Designing a nanobody against SecC from Brevibacillus laterosporus

A phenylalanine on a loop near the end of the chain marks this site on the zinc chelation protein SecC from Brevibacillus laterosporus, a surface built from helices and loops. The binder is a nanobody of 112 residues. All structures and outcomes here come from a prediction model, so real binding may differ.

Target sequence: MLHKYIDLDLTWDNENYITTAHNIVKNMQADYKPDTIAAAINLWHKYAHATHPVIRKAGIIEASIEYSIATIMDIPITQAALASKYNVSAGTISKRVQDMLDNDWFTEQTTS

Starting nanobody: EVQLVESGGGLVQAGGSLRLSCVASGISLPGQKLAWYRQPPGNERDWVATIYRSFTPYADSVKGRFTVSRDNAKNTLYLQMNSLEPEDTATYYCWDSDSKIWGQGTLVTVSS

This is the structural model for those sequences.
Amino acid sequence: MLHKYIDLDLTWDNENYITTAHNIVKNMQADYKPDTIAAAINLWHKYAHATHPVIRKAGIIEASIEYSIATIMDIPITQAALASKYNVSAGTISKRVQDMLDNDWFTEQTTS
Amino acid sequence: EVQLVESGGGLVQAGGSLRLSCVASGISLPGQKLAWYRQPPGNERDWVATIYRSFTPYADSVKGRFTVSRDNAKNTLYLQMNSLEPEDTATYYCWDSDSKIWGQGTLVTVSS
């Protein structure tokens, strides 16, 4: 139960992050397997905890998380398709995805 | 040439444990997006877990029982499987996202 998982099993710094997590479920439930959506929620939780983003407009984080998790799990999707779905620009998605996946918080610590 | 070789499969009783290995050649594991999949008899290949940098999502059916890790010095990906159940019976495959190469698979049979 993804809604219970968000509310009861995860700790969030901000109620807006909780709302965004529930939006992720709502927006992805028609097109993705539950395991993929759970992974998306975990990615958002990890990103939010590491970077403490300011949420200025609904849809930007949701689109960027969907694109990022689909890329990580080898599910075909385009930034253009998600820009249409969430009514945000593909450039905005691209910038946020880069912040999520190409940033120090996401970097695997290399063992020597 | 990228090559992935799984090993460690076998017959195990329910409740038991098994550790699978995936030895990689032709790629360096640090930073690689790698995954475990499994194919139950007569069924399609199912995602089990992914390891990509600091992010390691698991399928809900294995969460808490299976752990993915890697040993970069040995260029080896591991799957530690605990509390095994008959429904975990499958051929387990290692997958490299960038090269799109599968291993040959290793059979795990869990008896009741």
């Amino acid at each position: 139960m993804l809604h219970k998982y968000i509310d009861l099993d995860l700790t969030w710094d901000n109620e807006n992050y909780i709302t965004t997590a529930h939006n992720i479920v709502k927006n992805m439930q028609a097109d993705y397997k539950p395991d993929t959506i759970a992974a998306a929620i975990n990615l958002w939780h990890k990103y939010a905890h590491a970077t403490h983003p300011v949420i200025r407009k609904a849809g930007i984080i949701e689109a960027s998380i969907e694109y990022s998790i689909a890329t990580i799990m080898d599910i075909p999707i385009t930034q253009a398709a998600l820009a249409s779905k969430y009514n945000v620009s593909a450039g905005t998605i691209s910038k946020r995805v880069q912040d999520m996946l190409d940033n120090d918080w996401f970097t695997e610590q290399t063992t020597s | 040439e990228v090559q992935l070789v799984e090993s460690g499969g076998g017959l195990v009783q329910a409740g038991g444990s098994l550790r699978l290995s995936c030895v990689a050649s032709g790629i360096s594991l640090p930073g690689q997006k790698l995954a475990w999949y499994r194919q139950p008899p007569g069924n399609e290949r199912d995602w089990v877990a992914t390891i990509y940098r600091s992010f390691t999502p698991y399928a809900d059916s294995v969460k808490g029982r299976f752990t993915v890790s890697r040993d970069n010095a040995k260029n080896t990906l591991y799957l530690q499987m605990n509390s095994l159940e008959p429904e975990d019976t499958a051929t387990y495959y290692c997958w490299d996202s960038d090269s799109k190469i599968w291993g040959q698979g290793t059979l795990v049979t869990v008896s009741s």

Numbering runs sequentially along each chain, not by an antibody scheme. Every replacement is in the nanobody, whose variable loops are called CDR1, CDR2 and CDR3. Each variant is made from, and compared with, the best design so far.

Problem 1. What follows from Gly31Ser and Lys33Tyr in CDR1, with Ala59Asn in CDR2? Gly31 has no steady contact, and Ala59 grazes target Asp35. Lys33 lies against target Ile72, hydrogen bonds to the backbone of Thr71 and Ile72, and forms a salt bridge with Asp74. Solution. The variant is predicted to bind far worse and cannot be placed reliably. Losing the lysine's charge may contribute, but the replacements are not tested separately.

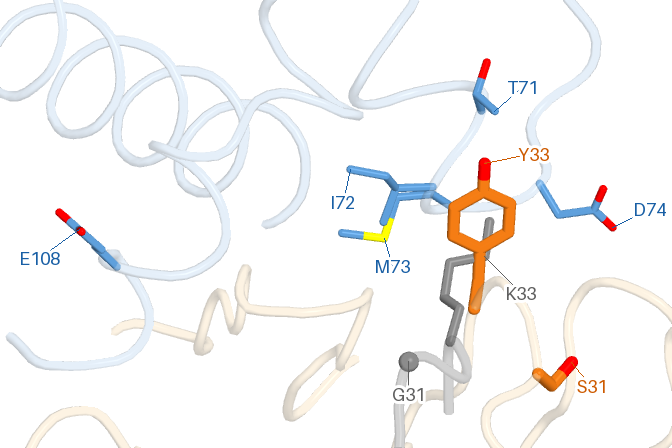
Lys33Tyr and Gly31Ser near target Thr71, Ile72 and Asp74, with old side chains gray, new ones orange and target residues blue. The close-ups each come from a single predicted structure, whose polar contacts are dashed; the text follows the consensus of the predictions, so the two can differ.

Problem 2. Ser54 in CDR2 rests on target Phe106, and Ser97 in CDR3 hydrogen bonds to target Asp74. How do Ser54Ala and Ser97Leu fare? Solution. Predicted affinity decreases sharply, leaving the arrangement uncertain. Both hydroxyls are gone, and a greasy leucine is probably a poor neighbor for an aspartate.

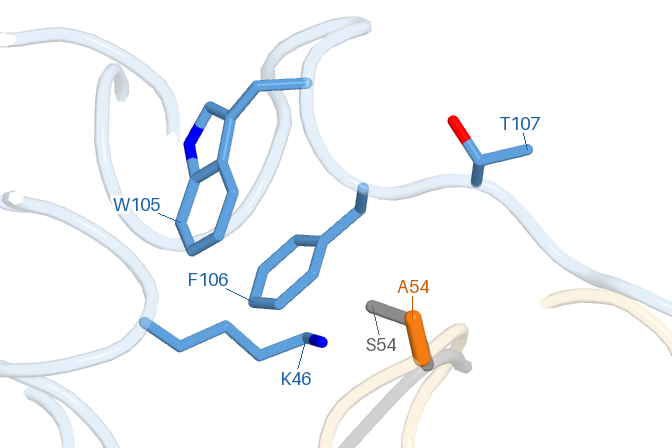
Ser54Ala beside target Lys46 and Phe106.

Problem 3. In CDR2, Tyr52 contacts target Ile72, while Arg53 lies along target Phe106 and hydrogen bonds to the Leu101 backbone. What do Tyr52Ala and Arg53Trp do? Solution. The pair is predicted to diminish binding greatly, and no dependable complex emerges. Alanine may leave a gap that a rigid tryptophan next door cannot fill.

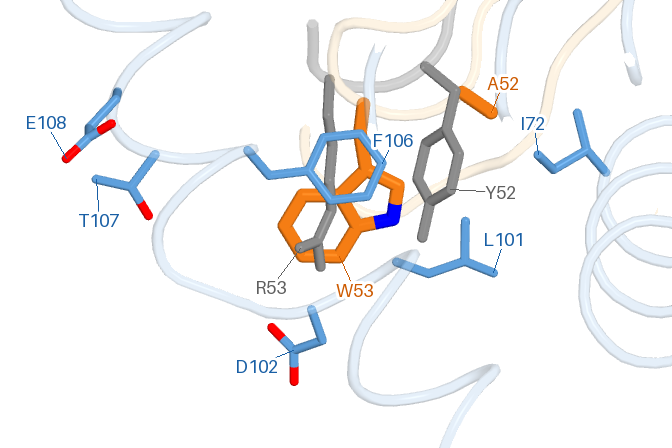
Arg53Trp and Tyr52Ala near target Ile72, Leu101 and Phe106.

Problem 4. What happens with Lys33Asn and Ala59His? Lys33 engages target Thr71, Ile72 and Asp74, whereas Ala59 only brushes target Asp35. Solution. Predicted affinity is much lower. Asn33 keeps its packing and backbone hydrogen bond with target Ile72, and His59 hydrogen bonds to target Asp35. However, the Thr71 bond and the salt bridge disappear, as does the bond from binder Ser97 to target Asp74. The weakened hold on Asp74 may outweigh the gain.

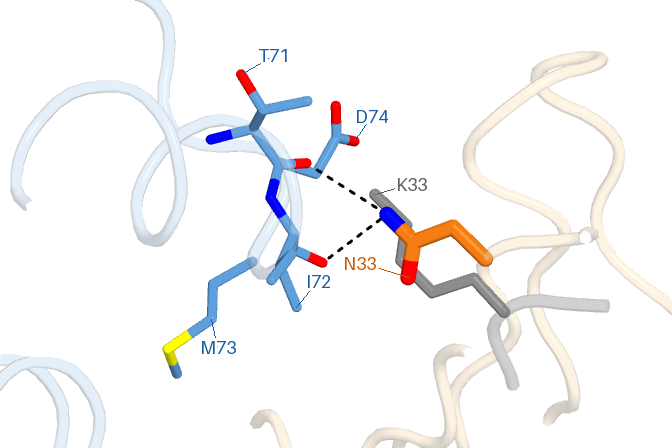
Lys33Asn beside target Thr71, Ile72 and Asp74.

Problem 5. Gly31 makes no lasting contact, and Ser54 touches target Phe106. What is the effect of Gly31Glu with Ser54Asp? Solution. Predicted affinity increases, and this becomes the best design so far. Asp54 stays against Phe106 and forms a salt bridge with target Lys46, while Glu31 finds no steady partner. Binder Lys33 now rests on target Thr71 but loses its hydrogen bonds and salt bridge. Binder Lys100 pairs with target Asp74 instead, and Tyr52 hydrogen bonds to the target's Leu101 backbone. Matching the charge of Lys46 is a plausible cause, though it is not isolated.

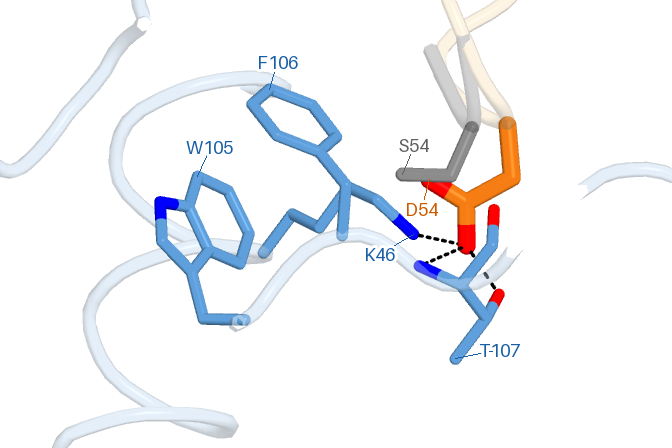
Ser54Asp with target Lys46 and Phe106.

Problem 6. Ala59 and Ser97 now make only glancing contact with target Asp35 and Asp74, respectively. How do Ala59Gln and Ser97Asn compare? Solution. This variant is far inferior by the score, and its placement is unresolved. Such faint contacts do not explain the drop, though larger side chains may crowd these positions.

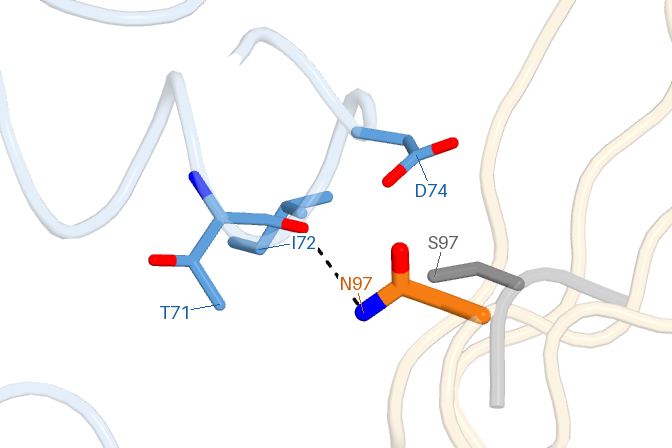
Ser97Asn near target Thr71, Ile72 and Asp74.

Problem 7. Tyr52 touches target Ile72, Phe106 and the Leu101 backbone, and Arg53 leans on Phe106. Phe55, also in CDR2, nestles among target Asn42, Leu43, Lys46, Ile69, Ile72 and Phe106. What comes of Tyr52Leu, Arg53Lys and Phe55Leu? Solution. Binding is predicted to be far worse, with no trustworthy arrangement. Leucine remains hydrophobic, but probably cannot reproduce the broad, flat surfaces of the rings.

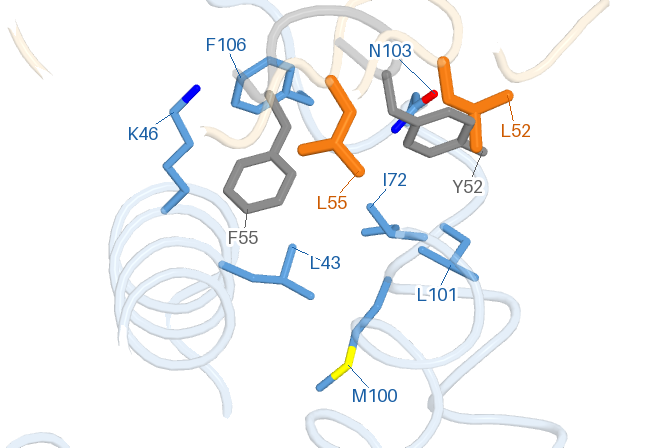
Phe55Leu and Tyr52Leu among target Leu43, Lys46, Ile72 and Phe106.

Problem 8. Lys33 rests on target Thr71 and Ile72, Phe55 occupies the largely hydrophobic pocket around target Leu43 and Ile69, and Ala59 skims target Asp35. What do Lys33Arg, Phe55Trp and Ala59Pro bring? Solution. Predicted affinity is lower. Arg33 contacts target Ile72 and Leu101 and forms a salt bridge with Asp102. Trp55 stays in the pocket and hydrogen bonds to target Asn42, while Pro59 meets target Asp35. Binder Tyr37 and Ser97 gain contacts too, but Tyr52, Asp54 and Pro57 lose their packing against target Ile72, Phe106 and Ala39, respectively. The larger ring may displace the rest of CDR2.

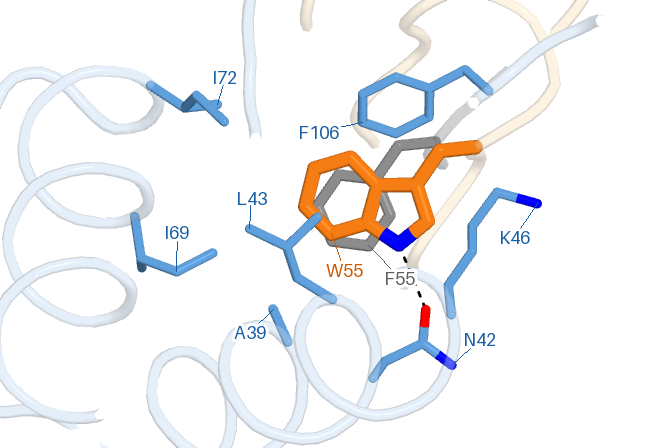
Phe55Trp among target Asn42, Leu43, Ile69, Ile72 and Phe106.

Problem 9. Asp54 pairs with target Lys46 and touches Phe106, next to Phe55 in its pocket. What results from Asp54Glu and Phe55Tyr? Solution. Predicted affinity falls steeply, and the model cannot settle on a complex. Each replacement lengthens a side chain, which could misplace the acid or push a hydroxyl into hydrophobic surroundings.

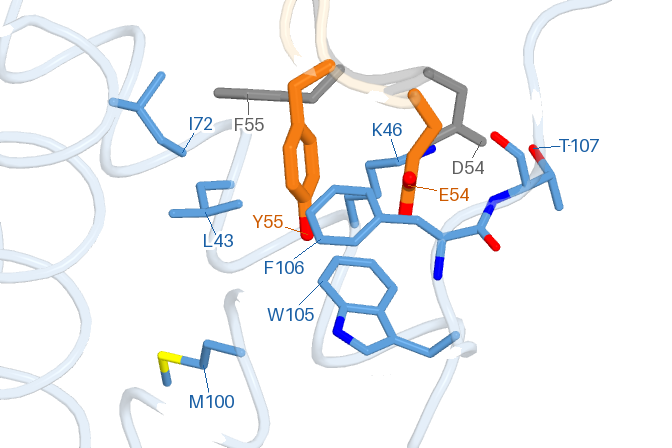
Phe55Tyr and Asp54Glu, overlaid on the earlier design's pose, near target Leu43, Lys46 and Phe106.

Problem 10. Tyr52 spans target Ile72, Leu101 and Phe106, and Arg53 also touches Phe106. How do Tyr52Leu and Arg53Thr perform? Solution. The variant is predicted to bind much worse and has no reliable position on the target. Phe55 is intact, so that ring alone seems insufficient when its neighbors shrink.

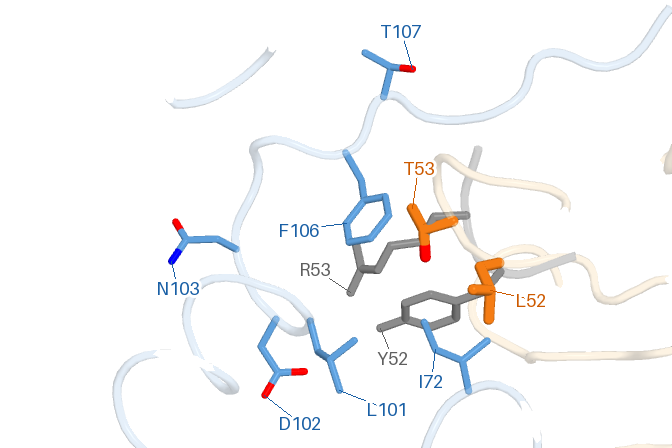
Tyr52Leu and Arg53Thr, overlaid on the earlier design's pose, near target Ile72, Leu101 and Phe106.

Problem 11. Ile51 in CDR2 has no steady target contact, while Phe55 reaches target Leu43, Ile69 and their neighbors. What about Ile51Val with Phe55Leu? Solution. Predicted affinity is far lower, and the docking is uncertain. An underfilled pocket is the likelier cause, although valine could also alter the loop's support.

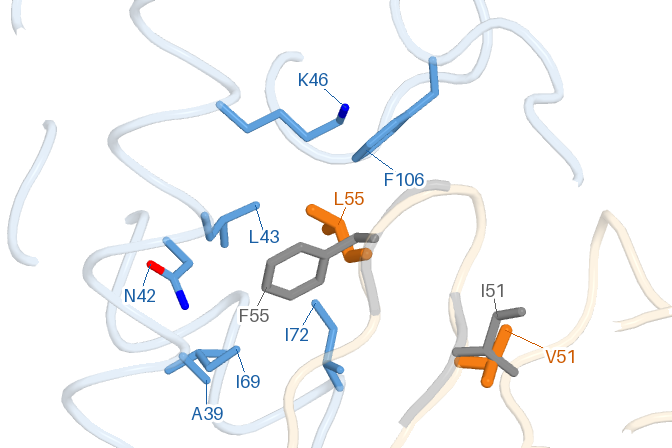
Phe55Leu and Ile51Val, with target Leu43, Ile69, Ile72 and Phe106.

Problem 12. Tyr52 and Phe55 both contact target Ile72 and Phe106. What is expected of Tyr52Val and Phe55Gln? Solution. Together they are predicted to diminish binding severely, yielding no credible complex. Valine probably covers too little surface, and a polar amide is likely ill suited to a pocket lined by leucine and isoleucines.

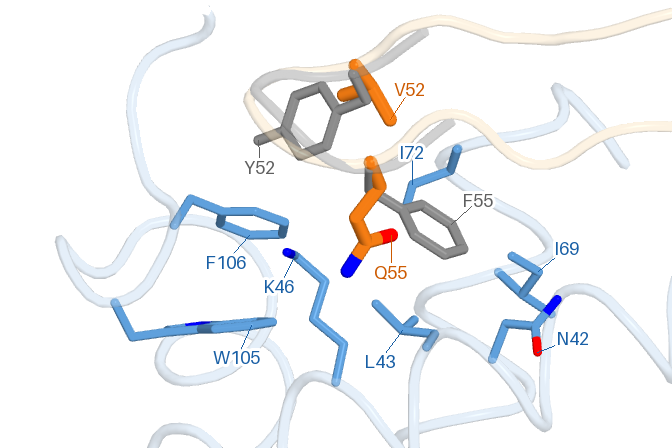
Phe55Gln and Tyr52Val, overlaid on the earlier design's pose, near target Leu43, Ile72 and Phe106.

Problem 13. Phe55 sits in the target's pocket, and Ser97 just reaches target Asp74. Where do Phe55Ser and Ser97Gly lead? Solution. The variant is greatly inferior by the score, with its orientation undetermined. Serine would leave most of the pocket empty, and any separate effect of the glycine is hidden.

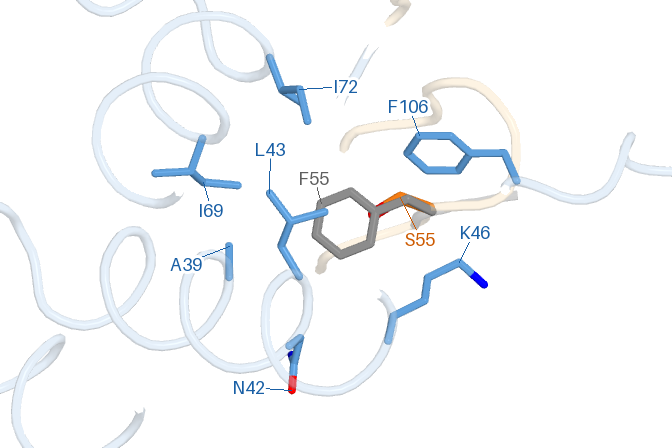
Phe55Ser, overlaid on the earlier design's pose, among target Leu43, Ile69, Ile72 and Phe106.

Problem 14. Arg53 and Asp54 flank target Phe106, Asp54 also pairs with target Lys46, and Ser97 grazes target Asp74. What do Arg53Trp, Asp54Tyr and Ser97Asn do? Solution. Predicted affinity decreases greatly, and no placement is convincing. The acid facing Lys46 is gone, and the bulky rings may crowd Phe106.

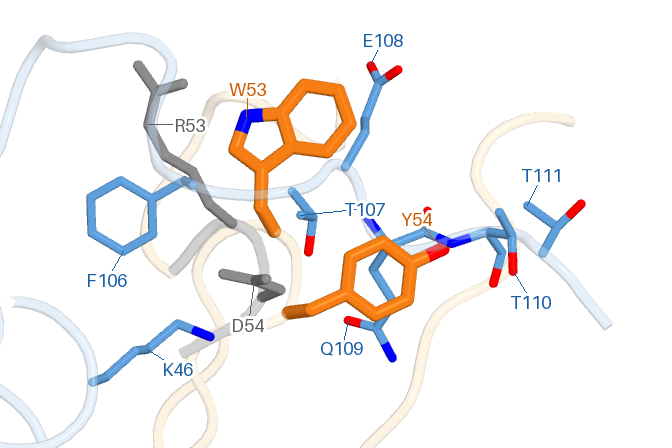
Arg53Trp and Asp54Tyr, overlaid on the earlier design's pose, near target Lys46 and Phe106.

Problem 15. Pro30 in CDR1 makes no steady contact. In CDR3, Ser97 brushes target Asp74 and Lys100 forms a salt bridge with it. How do Pro30Ser, Ser97Gly and Lys100Arg fare? Solution. The variant is predicted to bind better, and all three replacements are carried forward. Arg100 retains the salt bridge, while Ser30 and Gly97 have no lasting target contact. Arginine's broad charged group may suit the aspartate better, or the loops may settle more easily; the contacts do not say which.

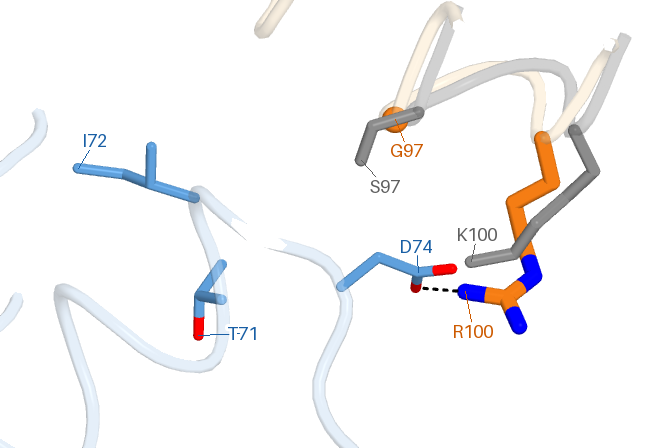
Lys100Arg and Ser97Gly near target Thr71, Ile72 and Asp74.

Problem 16. Glu31 has no steady partner, and Trp95 in CDR3 lies against target Asp74. What follows from Glu31Asn and Trp95Lys? Solution. Predicted affinity is higher, making this the best design so far. Lys95 keeps the contact with Asp74 and adds a salt bridge, and binder Arg100 now lies against that aspartate as well. Asn31 still has no steady partner. The added positive charge at Asp74 probably helps, though Asn31 may contribute indirectly.

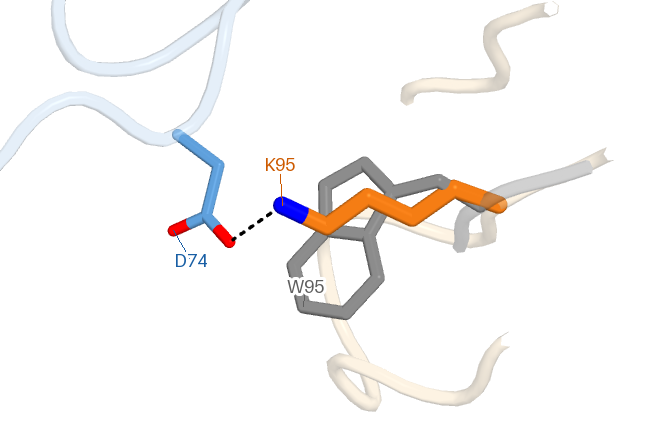
Trp95Lys beside target Asp74.

Problem 17. Asp54 engages target Lys46 and Phe106, while Thr56 in CDR2 makes no steady contact. What is the effect of Asp54Glu and Thr56Asp? Solution. Predicted affinity drops a long way. Glu54 loses both partners and rests on target Thr107, and Asp56 gains no steady contact. Reach appears to matter as well as charge at position 54, although the extra acid nearby may also disturb the loop.

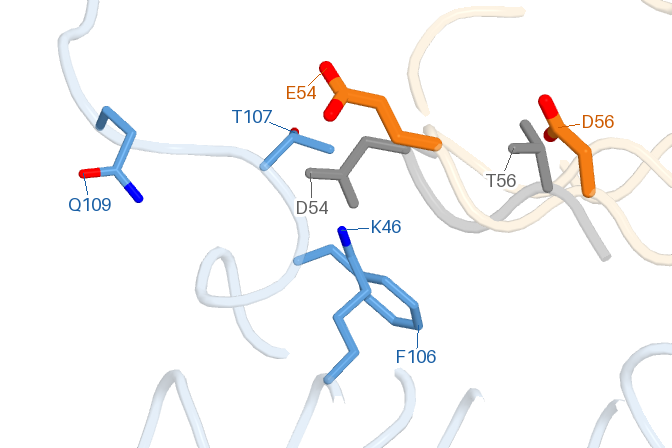
Asp54Glu and Thr56Asp near target Lys46, Phe106 and Thr107.

The best design overall is the variant from Problem 16. It differs from the start by Pro30Ser, Gly31Asn, Ser54Asp, Trp95Lys, Ser97Gly and Lys100Arg. It is predicted to bind far better than the starting nanobody, and its interface is modelled with confidence.

Final nanobody: EVQLVESGGGLVQAGGSLRLSCVASGISLSNQKLAWYRQPPGNERDWVATIYRDFTPYADSVKGRFTVSRDNAKNTLYLQMNSLEPEDTATYYCKDGDSRIWGQGTLVTVSS

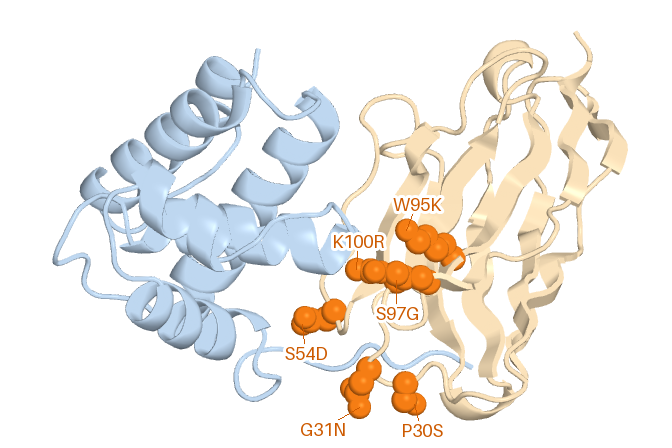
The whole final complex, with the target pale blue, the binder pale orange and side chains that differ from the start as orange spheres.

For this target, the predictions favor an aromatic CDR2 core with matching charges on either side. Binder Phe55 fills the pocket formed by target Asn42, Leu43, Lys46, Ile69 and Ile72. Binder Tyr52 covers target Ile72 and Phe106 and hydrogen bonds to the Leu101 backbone, while Arg53 lies along target Asn103 and Phe106. On one side, a short acid at binder position 54 meets target Lys46. On the other, lysine at 95 and arginine at 100 meet target Asp74. Binder Lys33 adds packing against target Thr71 and Ile72, Pro57 touches target Ala39, and the framework's Trp47 and Asp60 contact target Asp35, with Trp47 also reaching Met73.

The predictions argue against replacing Lys33, Tyr52, Arg53 or Phe55, against lengthening Asp54, and against larger side chains at binder positions 59 and 97. Every variant combines replacements, so these preferences are inferences about single positions. New contacts alone do not assure higher predicted affinity, especially when they come at the expense of CDR2 packing.